The target was a bacterial shikimate kinase: MHDLSPSLKNKSIFLTGFMGTGKSTIGLALAQKLNRPFIDMDAVLEKKLKSKIATIFKKKGEAFFRDEETKLLLNLVNNAPAVISTGGGIVLRAQNRALLKRGLWINLNTSSAIIEKRIEQEHTRPLLPKTKRRQVIETLLNSRRPFYALAPFQINTDSLAVDAIIHPILRVLKCHKSK

The starting binder was a nanobody: QVQLQESGGGLVQAGGSLRLSCAASGSISSSYIMGWYRQAPGKEREFVAGITWNGITFYADSVKGRFTISRDNAKNTVYLQMNSLKPEDTAVYYCAVASELAWLVYDPDDDGGAYWGQGTQVTVSS

Folding the sequences together gives this model.
């Protein structure tokens, strides 16, 4: 017998959250702890489509990207269990939320101030000036909050000490039993 | 996919007003932000104003209180009402439409995910 919960043996773990919440960092660490594959959906889509996501939006449109995102999610739900980092907008489609619920859906929460700092560290020049980024982040978070809130499990990542974040997740996975 | 058509630029005396409009052809999703940039001769393109699908507005400090951005979602059109114009407002004004990602993390000069209009000249004489 193994120490993994029966509810975890055949279910993928889906991490949702806005950009800058640590989905890929936490997801990779969690996958290593669980001895499972880690999959970053945005990276998979960018490699498949040979382009950055914002460029895909421009050249082929957002609906095209969302269709590809939904197709990949459906494929991943039907494949071997993994830890999956999802795109920040994946929760916007009801079909995607239904697919996420077929696995263990964990949402990562981070304050807008911390998200702004993490985005700034990536050395990008966004369309918005620095003085307006937090307001836009708050606006987009507020518009998405009803959908992120549908995840059964919510983990705060403001203090991104990986072990401190992983321990609550592992407790949830260990104590939660599927019916 | 999306084409932008600006109008409303021109010559105006200081203290005057102009109203810019930008009509977007094609389908624009609710995650797109519409806005205005401007570029004066010899200067970098700078943010002026932006508006979300649900009407939340953002302004550069230099134009706050004088400029008002609005949008008509049924017409896929964004407007910039420019009041109390100053000679320093003289520039080519560009309409921009982009996803939240492009507005938060991408360089507008890199063409990274934004649609740009061809620009409309605003000239404010002293």
């Amino acid at each position: 017998m193994h120490d993994l919960s029966p509810s975890l043996k055949n279910k993928s773990i889906f991490l949702t959250g806005f950009m800058g919440t640590g989905k890929s960092t936490i997801g990779l660490a969690l996958a290593q702890k669980l001895n499972r594959p880690f999959i970053d959906m945005d990276a998979v889509l960018e490699k498949k489509l040979k382009s950055k996501i914002a460029t895909i939006f421009k050249k082929k449109g957002e609906a095209f990207f969302r269709d590809e995102e939904t197709k990949l999610l459906l494929n991943l739900v039907n494949n071997a269990p993994a830890v999956i980092s999802t795109g920040g907008g994946i929760v916007l489609r009801a079909q995607n939320r239904a697919l996420l619920k077929r696995g263990l859906w964990i949402n990562l929460n981070t304050s807008s101030a911390i998200i702004e700092k993490r985005i700034e560290q990536e050395h990008t020049r966004p369309l918005l000036p620095k003085t307006k980024r937090r307001q836009v982040i708050e606006t987009l978070l507020n518009s998405r909050r009803p959908f992120y809130a549908l995840a059964p499990f919510q983990i705060n990542t403001d203090s991104l000490a990986v072990d401190a974040i992983i321990h609550p997740i592992l407790r949830v996975l260990k104590c939660h039993k599927s019916k | 996919q999306v084409q932008l058509q600006e109008s409303g630029g021109g010559l105006v005396q200081a203290g005057g007003s102009l109203r810019l409009s930008c009509a977007a052809s094609g389908s624009i999703s609710s995650s797109y932000i519409m806005g205005w940039y401007r570029q004066a001769p010899g200067k970098e393109r700078e943010f002026v104003a932006g508006i979300t699908w649900n009407g939340i507005t953002f302004y550069a400090d230099s134009v706050k209180g004088r400029f008002t951005i609005s949008r008509d979602n049924a017409k896929n059109t964004v407007y910039l009402q420019m009041n109390s114009l100053k000679p320093e407002d003289t520039a080519v004004y560009y309409c921009a439409v982009a996803s939240e990602l492009a507005w938060l993390v991408y360089d507008p000069d890199d063409d990274g995910g934004a649609y740009w209009g061809q620009g409309t000249q605003v000239t404010v004489s002293s």

The site examined combined hydrophobic target residues (F18, M19, F57, V136, I137, L140), a loop spanning H123 to P129, and charged residues including K58, E62, K132 and R144. Both chains are numbered sequentially, without an antibody scheme. Nothing was measured in the laboratory: all structures and outcomes were computed. Each mutant was built on and compared with the reference, the best design up to that point, which was initially the starting nanobody.

## L104R+D109S

The predicted binding outcome for L104R+D109S, both in CDR3, was a loss. Neither mutant nor reference could be placed reliably on the target, so contacts offered no explanation.

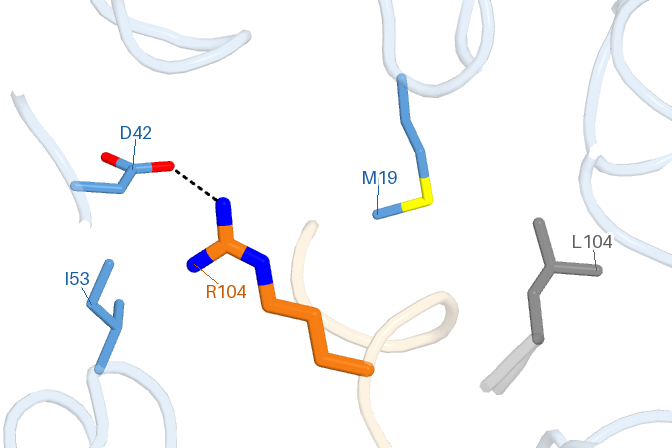
L104R near target M19, D42 and I53, with the old binder laid onto the new pose (old side chain gray, new orange, target residues blue). These views use one predicted model apiece and draw its polar contacts as dashes; a bond that most other predictions lack is treated as absent in the text.

## Y106F+G112R

The computed affinity of Y106F+G112R probably fell below that of the reference. These CDR3 mutations removed a hydroxyl and added a positive charge, but both poses were too uncertain to interpret.

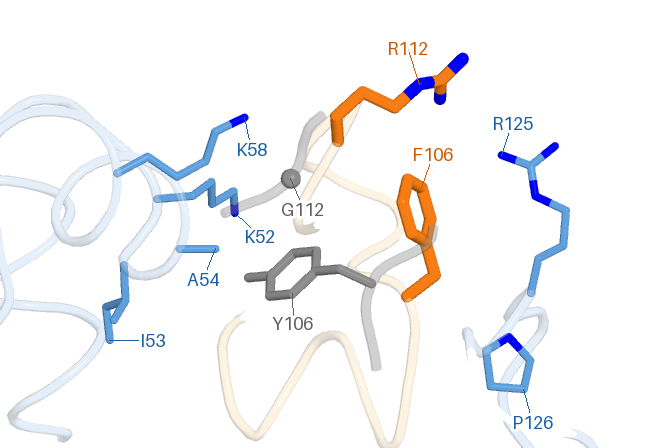
Y106F+G112R with target K52, I53, A54, K58, R125 and P126.

## A114V

A114V was kept as the new reference, being predicted to bind better. A credible pose emerged, with V114 of CDR3 packing against target L127 and its backbone hydrogen-bonding to target K58. The larger hydrophobic side chain plausibly helped anchor the loop.

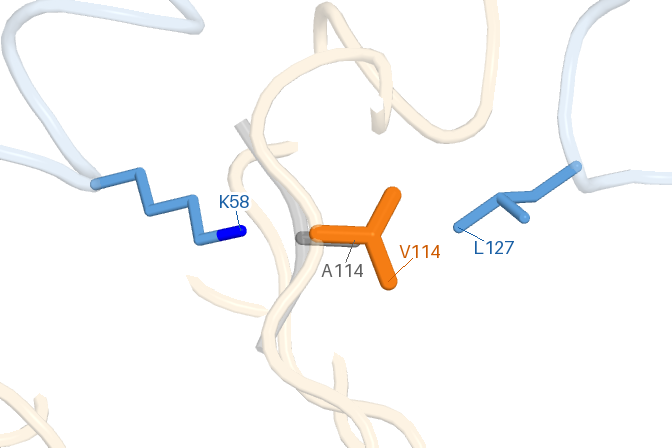
A114V with target K58 and L127.

## S31D+T52A+D111R

For S31D+T52A+D111R, the modelled outcome was a large loss, with no dependable pose. Binder S31 (CDR1) had hydrogen-bonded to target E62, D111 (CDR3) had formed a salt bridge with target K58, and T52 (CDR2) had lacked a steady contact. Both new charges matched those of the former partners, suggesting repulsion.

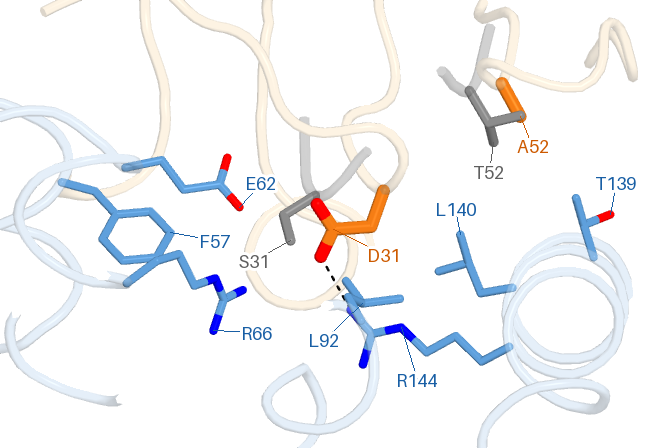
S31D+T52A with target F57, E62, R66, L92, T139, L140 and R144.

## T52L+I56Y

The expected affinity of T52L+I56Y probably rose, making it the reference. In CDR2, L52 reached target T139 and L140, a hydrophobic contact that threonine had lacked, while Y56 inherited isoleucine's packing on T139.

CDR3 also shifted: the backbone hydrogen bond with target L127 passed from A102 to W103. L101 and L104 gained target A54 and F18, respectively, while E100 and V105 lost target M19 and I119.

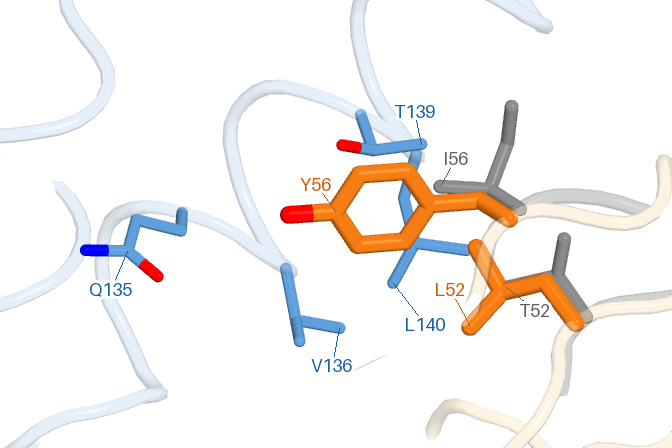
T52L+I56Y with target Q135, V136, T139 and L140.

## Y32N+L52T

Y32N+L52T was dropped, with far weaker predicted binding and an unresolved pose. Y32 (CDR1) had packed on target F57 and hydrogen-bonded to its backbone; asparagine presumably lacked the reach and ring for this. The CDR2 reversion also removed the leucine that had met target T139 and L140.

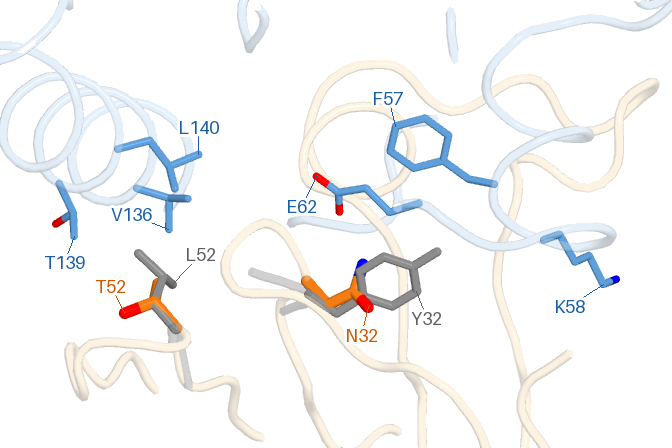
Y32N+L52T with target F57, K58, E62, V136, T139 and L140.

## V105T+Y106G

V105T+Y106G gave a computed gain in binding and became the reference. CDR3 position 105 exchanged target T124 for M19 and H123. G106 only grazed target R125, P126 and L127, where tyrosine had packed, and binder D110 lost its hydrogen bond to target T55. Glycine may have let the loop settle better, although the contacts alone did not explain the gain.

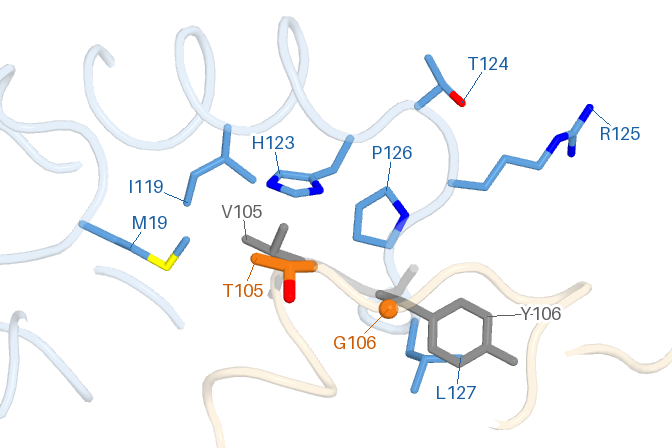
V105T+Y106G with target M19, I119, H123, T124, R125, P126 and L127.

## S29R

The modelled affinity of S29R probably slipped below the reference. This CDR1 serine had hydrogen-bonded to target E62, whereas arginine merely packed against it, so opposite charge apparently did not replace a well-placed hydroxyl. Target R125 also gained a backbone hydrogen bond with binder D107 and lost contact with binder P108.

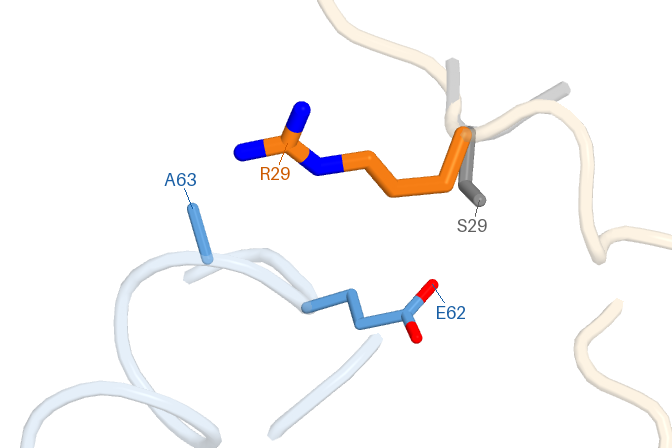
S29R with target E62 and A63.

## S31R+F58Y+S99R

S31R+F58Y+S99R was set aside, being predicted to bind far worse, without a reliable pose. Binder S31 had bonded to target E62, F58 (CDR2) had packed on target L128, P129, K132 and V136, and S99 (CDR3) had rested on target F57. Either bulky arginine, or the new hydroxyl in largely nonpolar surroundings, could have been responsible.

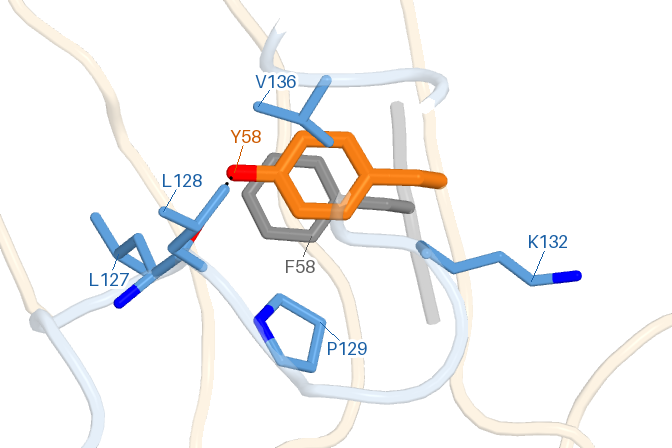
F58Y with target L127, L128, P129, K132 and V136.

## F58G

The predicted result of F58G was a large loss of binding, and the pose became uncertain. This lone mutation removed the ring lying against target L128, P129, K132 and V136, implying that the ring was a major anchor.

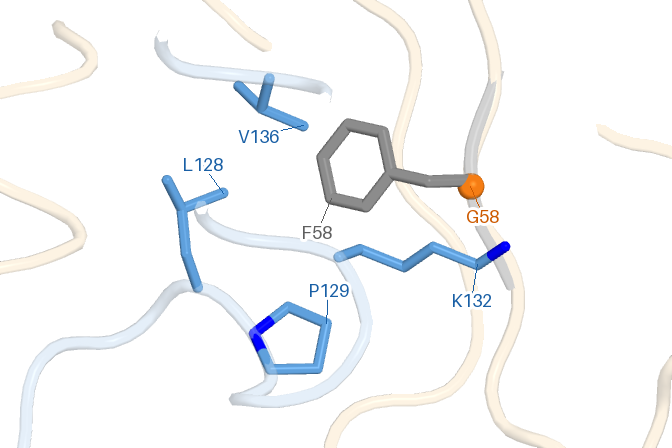
F58G laid onto the earlier design's pose, with target L128, P129, K132 and V136.

## S31T+P108G

S31T+P108G probably exceeded the reference in computed affinity and replaced it. T31 preserved the hydrogen bond to target E62. In CDR3, proline had packed on target R125, which glycine only brushed. However, the flanking D107 and D109 gained hydrogen bonds to target H123 and S51, respectively, perhaps through greater loop flexibility. Binder W53 lost contact with target L140.

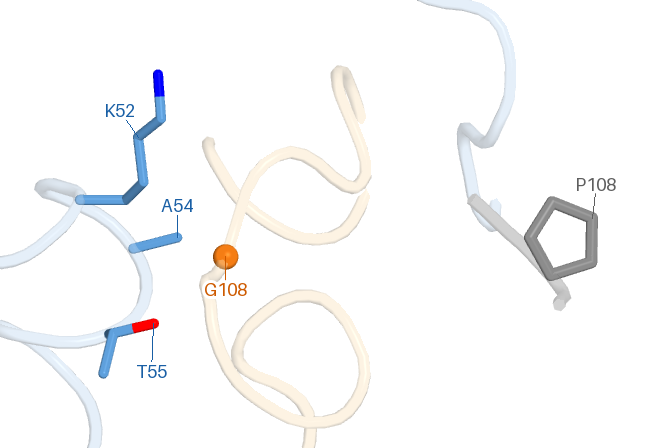
P108G with target K52, A54 and T55, the old binder laid onto the new pose.

## L104F+G106K

L104F+G106K was discarded, its expected binding being far weaker. Leucine had packed on target F18, M19, L128 and I137; phenylalanine lost F18 but added I119, V136 and L140. K106 lacked glycine's backbone hydrogen bond to target R125, and binder D109 lost its bonds to target K52 and T55. Despite the broader packing, the larger residues may have displaced the loop.

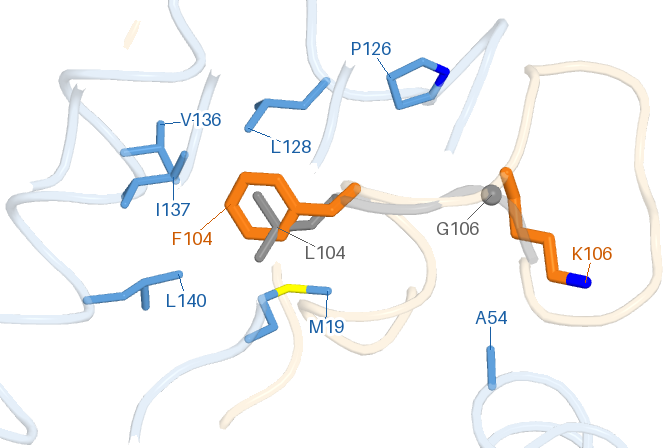
L104F+G106K with target M19, A54, P126, L128, V136, I137 and L140.

## Y59Q+S99M+E100W

Relative to the reference, Y59Q+S99M+E100W gave a modelled loss in binding. Q59 (CDR2) made a backbone hydrogen bond to target K132, which tyrosine had scarcely touched, and M99 extended its packing from target F57 to I53 and A54. W100 gained target F18 and M19 but gave up glutamate's salt bridge with target R144. Among other shifts, binder T31 lost its bond to target E62. The added packing apparently did not repay these polar losses.

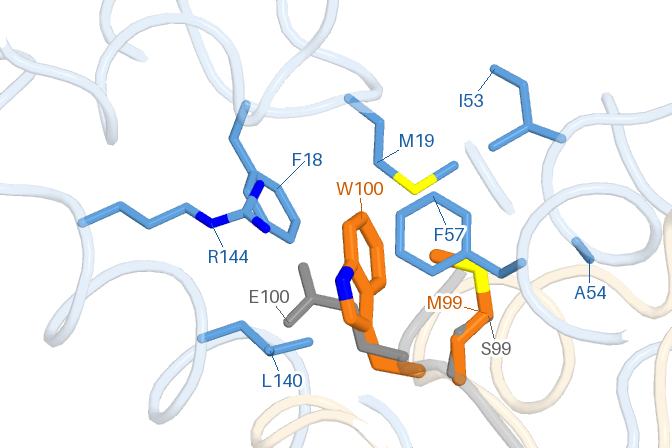
S99M+E100W with target F18, M19, I53, A54, F57, L140 and R144.

## Y59T+W103R

The predicted affinity of Y59T+W103R probably sank far below the reference, and no trustworthy pose remained. Binder Y59 had only grazed target K132, whereas W103 had both packed on and paired backbones with target L127 and L128. Placing a charge against these leucines was the likelier cause, though it was not tested alone.

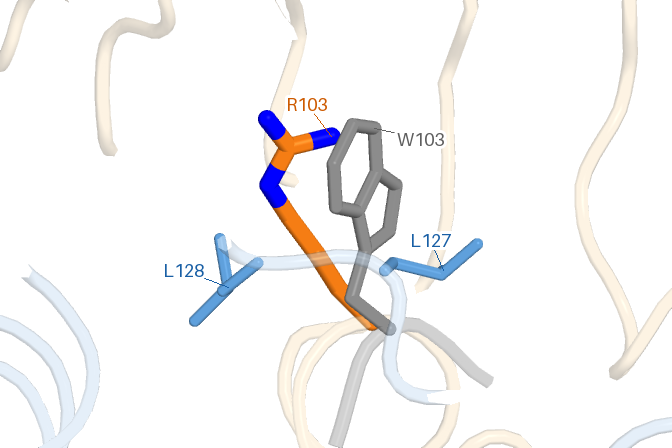
W103R with target L127 and L128.

## L104H

L104H was rejected, with much poorer computed binding and no settled pose. Leucine had sat among target F18, M19, L128 and I137, a hydrophobic pocket presumably ill suited to a polar ring.

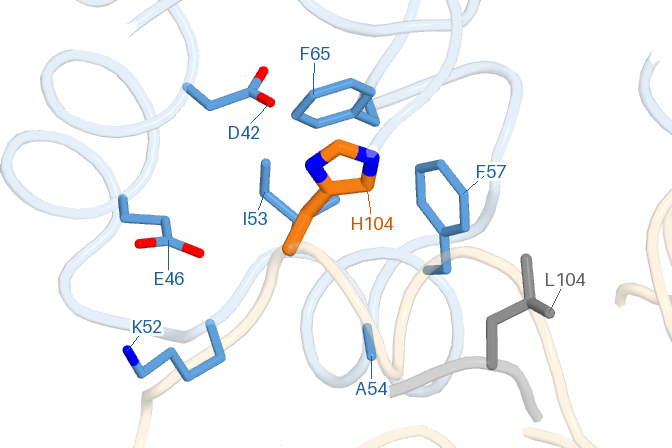
L104H laid onto the earlier design's pose, with target D42, E46, K52, I53, A54, F57 and F65.

## Y56E+Y115V

The expected binding outcome for Y56E+Y115V was a large loss. E56 retained tyrosine's hydrogen bond to target Q135 but exchanged packing on T139 for a hydrogen bond. V115 (CDR3) still packed on target K58 without bonding to its backbone, and binder D110 lost its salt bridge with target K59. Either removed ring might have mattered.

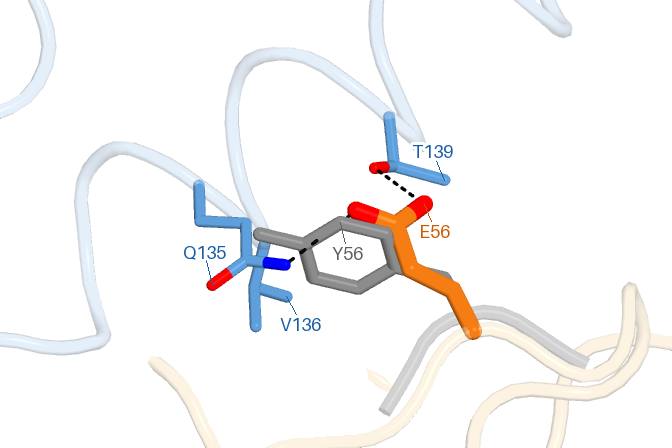
Y56E with target Q135, V136 and T139.

## W53R+A98G+Y115G

The modelled affinity of W53R+A98G+Y115G probably surpassed the reference, and the mutant was kept. R53 (CDR2) lost tryptophan's contact with target S143, position 98 (CDR3) made no steady contact before or after, and G115 largely released target K58. Framework V2 now packed on K58, and Q1 paired backbones with target K59, perhaps using space vacated by tyrosine. Binder D107 lost its bond to target H123 and approached the like-charged E46, so the contacts only partly explained the gain.

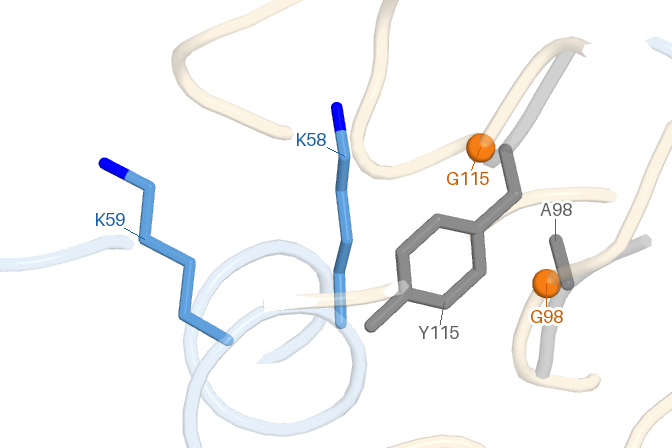
A98G+Y115G with target K58 and K59.

## The final design and the target's preferences

The best design overall carried S31T+T52L+W53R+I56Y+A98G+V105T+Y106G+P108G+A114V+Y115G. It had a confidently modelled interface and was predicted to bind far better than the start.

Its sequence was: QVQLQESGGGLVQAGGSLRLSCAASGSISSTYIMGWYRQAPGKEREFVAGILRNGYTFYADSVKGRFTISRDNAKNTVYLQMNSLKPEDTAVYYCAVGSELAWLTGDGDDDGGVGWGQGTQVTVSS

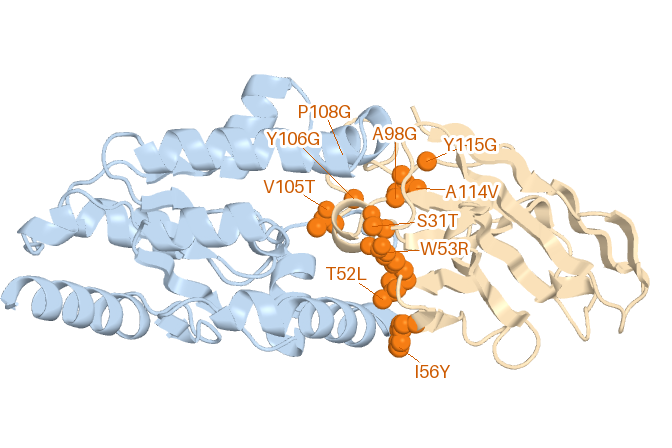
The final complex, with the target pale blue, the binder pale orange and side chains differing from the start as orange spheres.

The predictions favored a hydrophobic core. Single mutations supported binder F58 against target L128 and V136, L104 against target F18, M19 and I137, and V114 against target L127. Combined mutations suggested aromatic residues at binder 32, 56 and 103, facing target F57, T139 and L127–L128, respectively, and leucine at 52 against target L140.

Around this core, the models favored small hydroxyl residues at binder 29 and 31 near target E62, glutamate at 100 opposite target R144, and glycine at 106, 108 and 115, although each glycine arrived with other mutations. They disfavored removing the ring at 58, introducing polar or charged residues into the core, and placing like charges opposite target E62 or K58. Bulkier CDR3 side chains that added packing at the expense of hydrogen bonds or salt bridges were likewise predicted to weaken binding.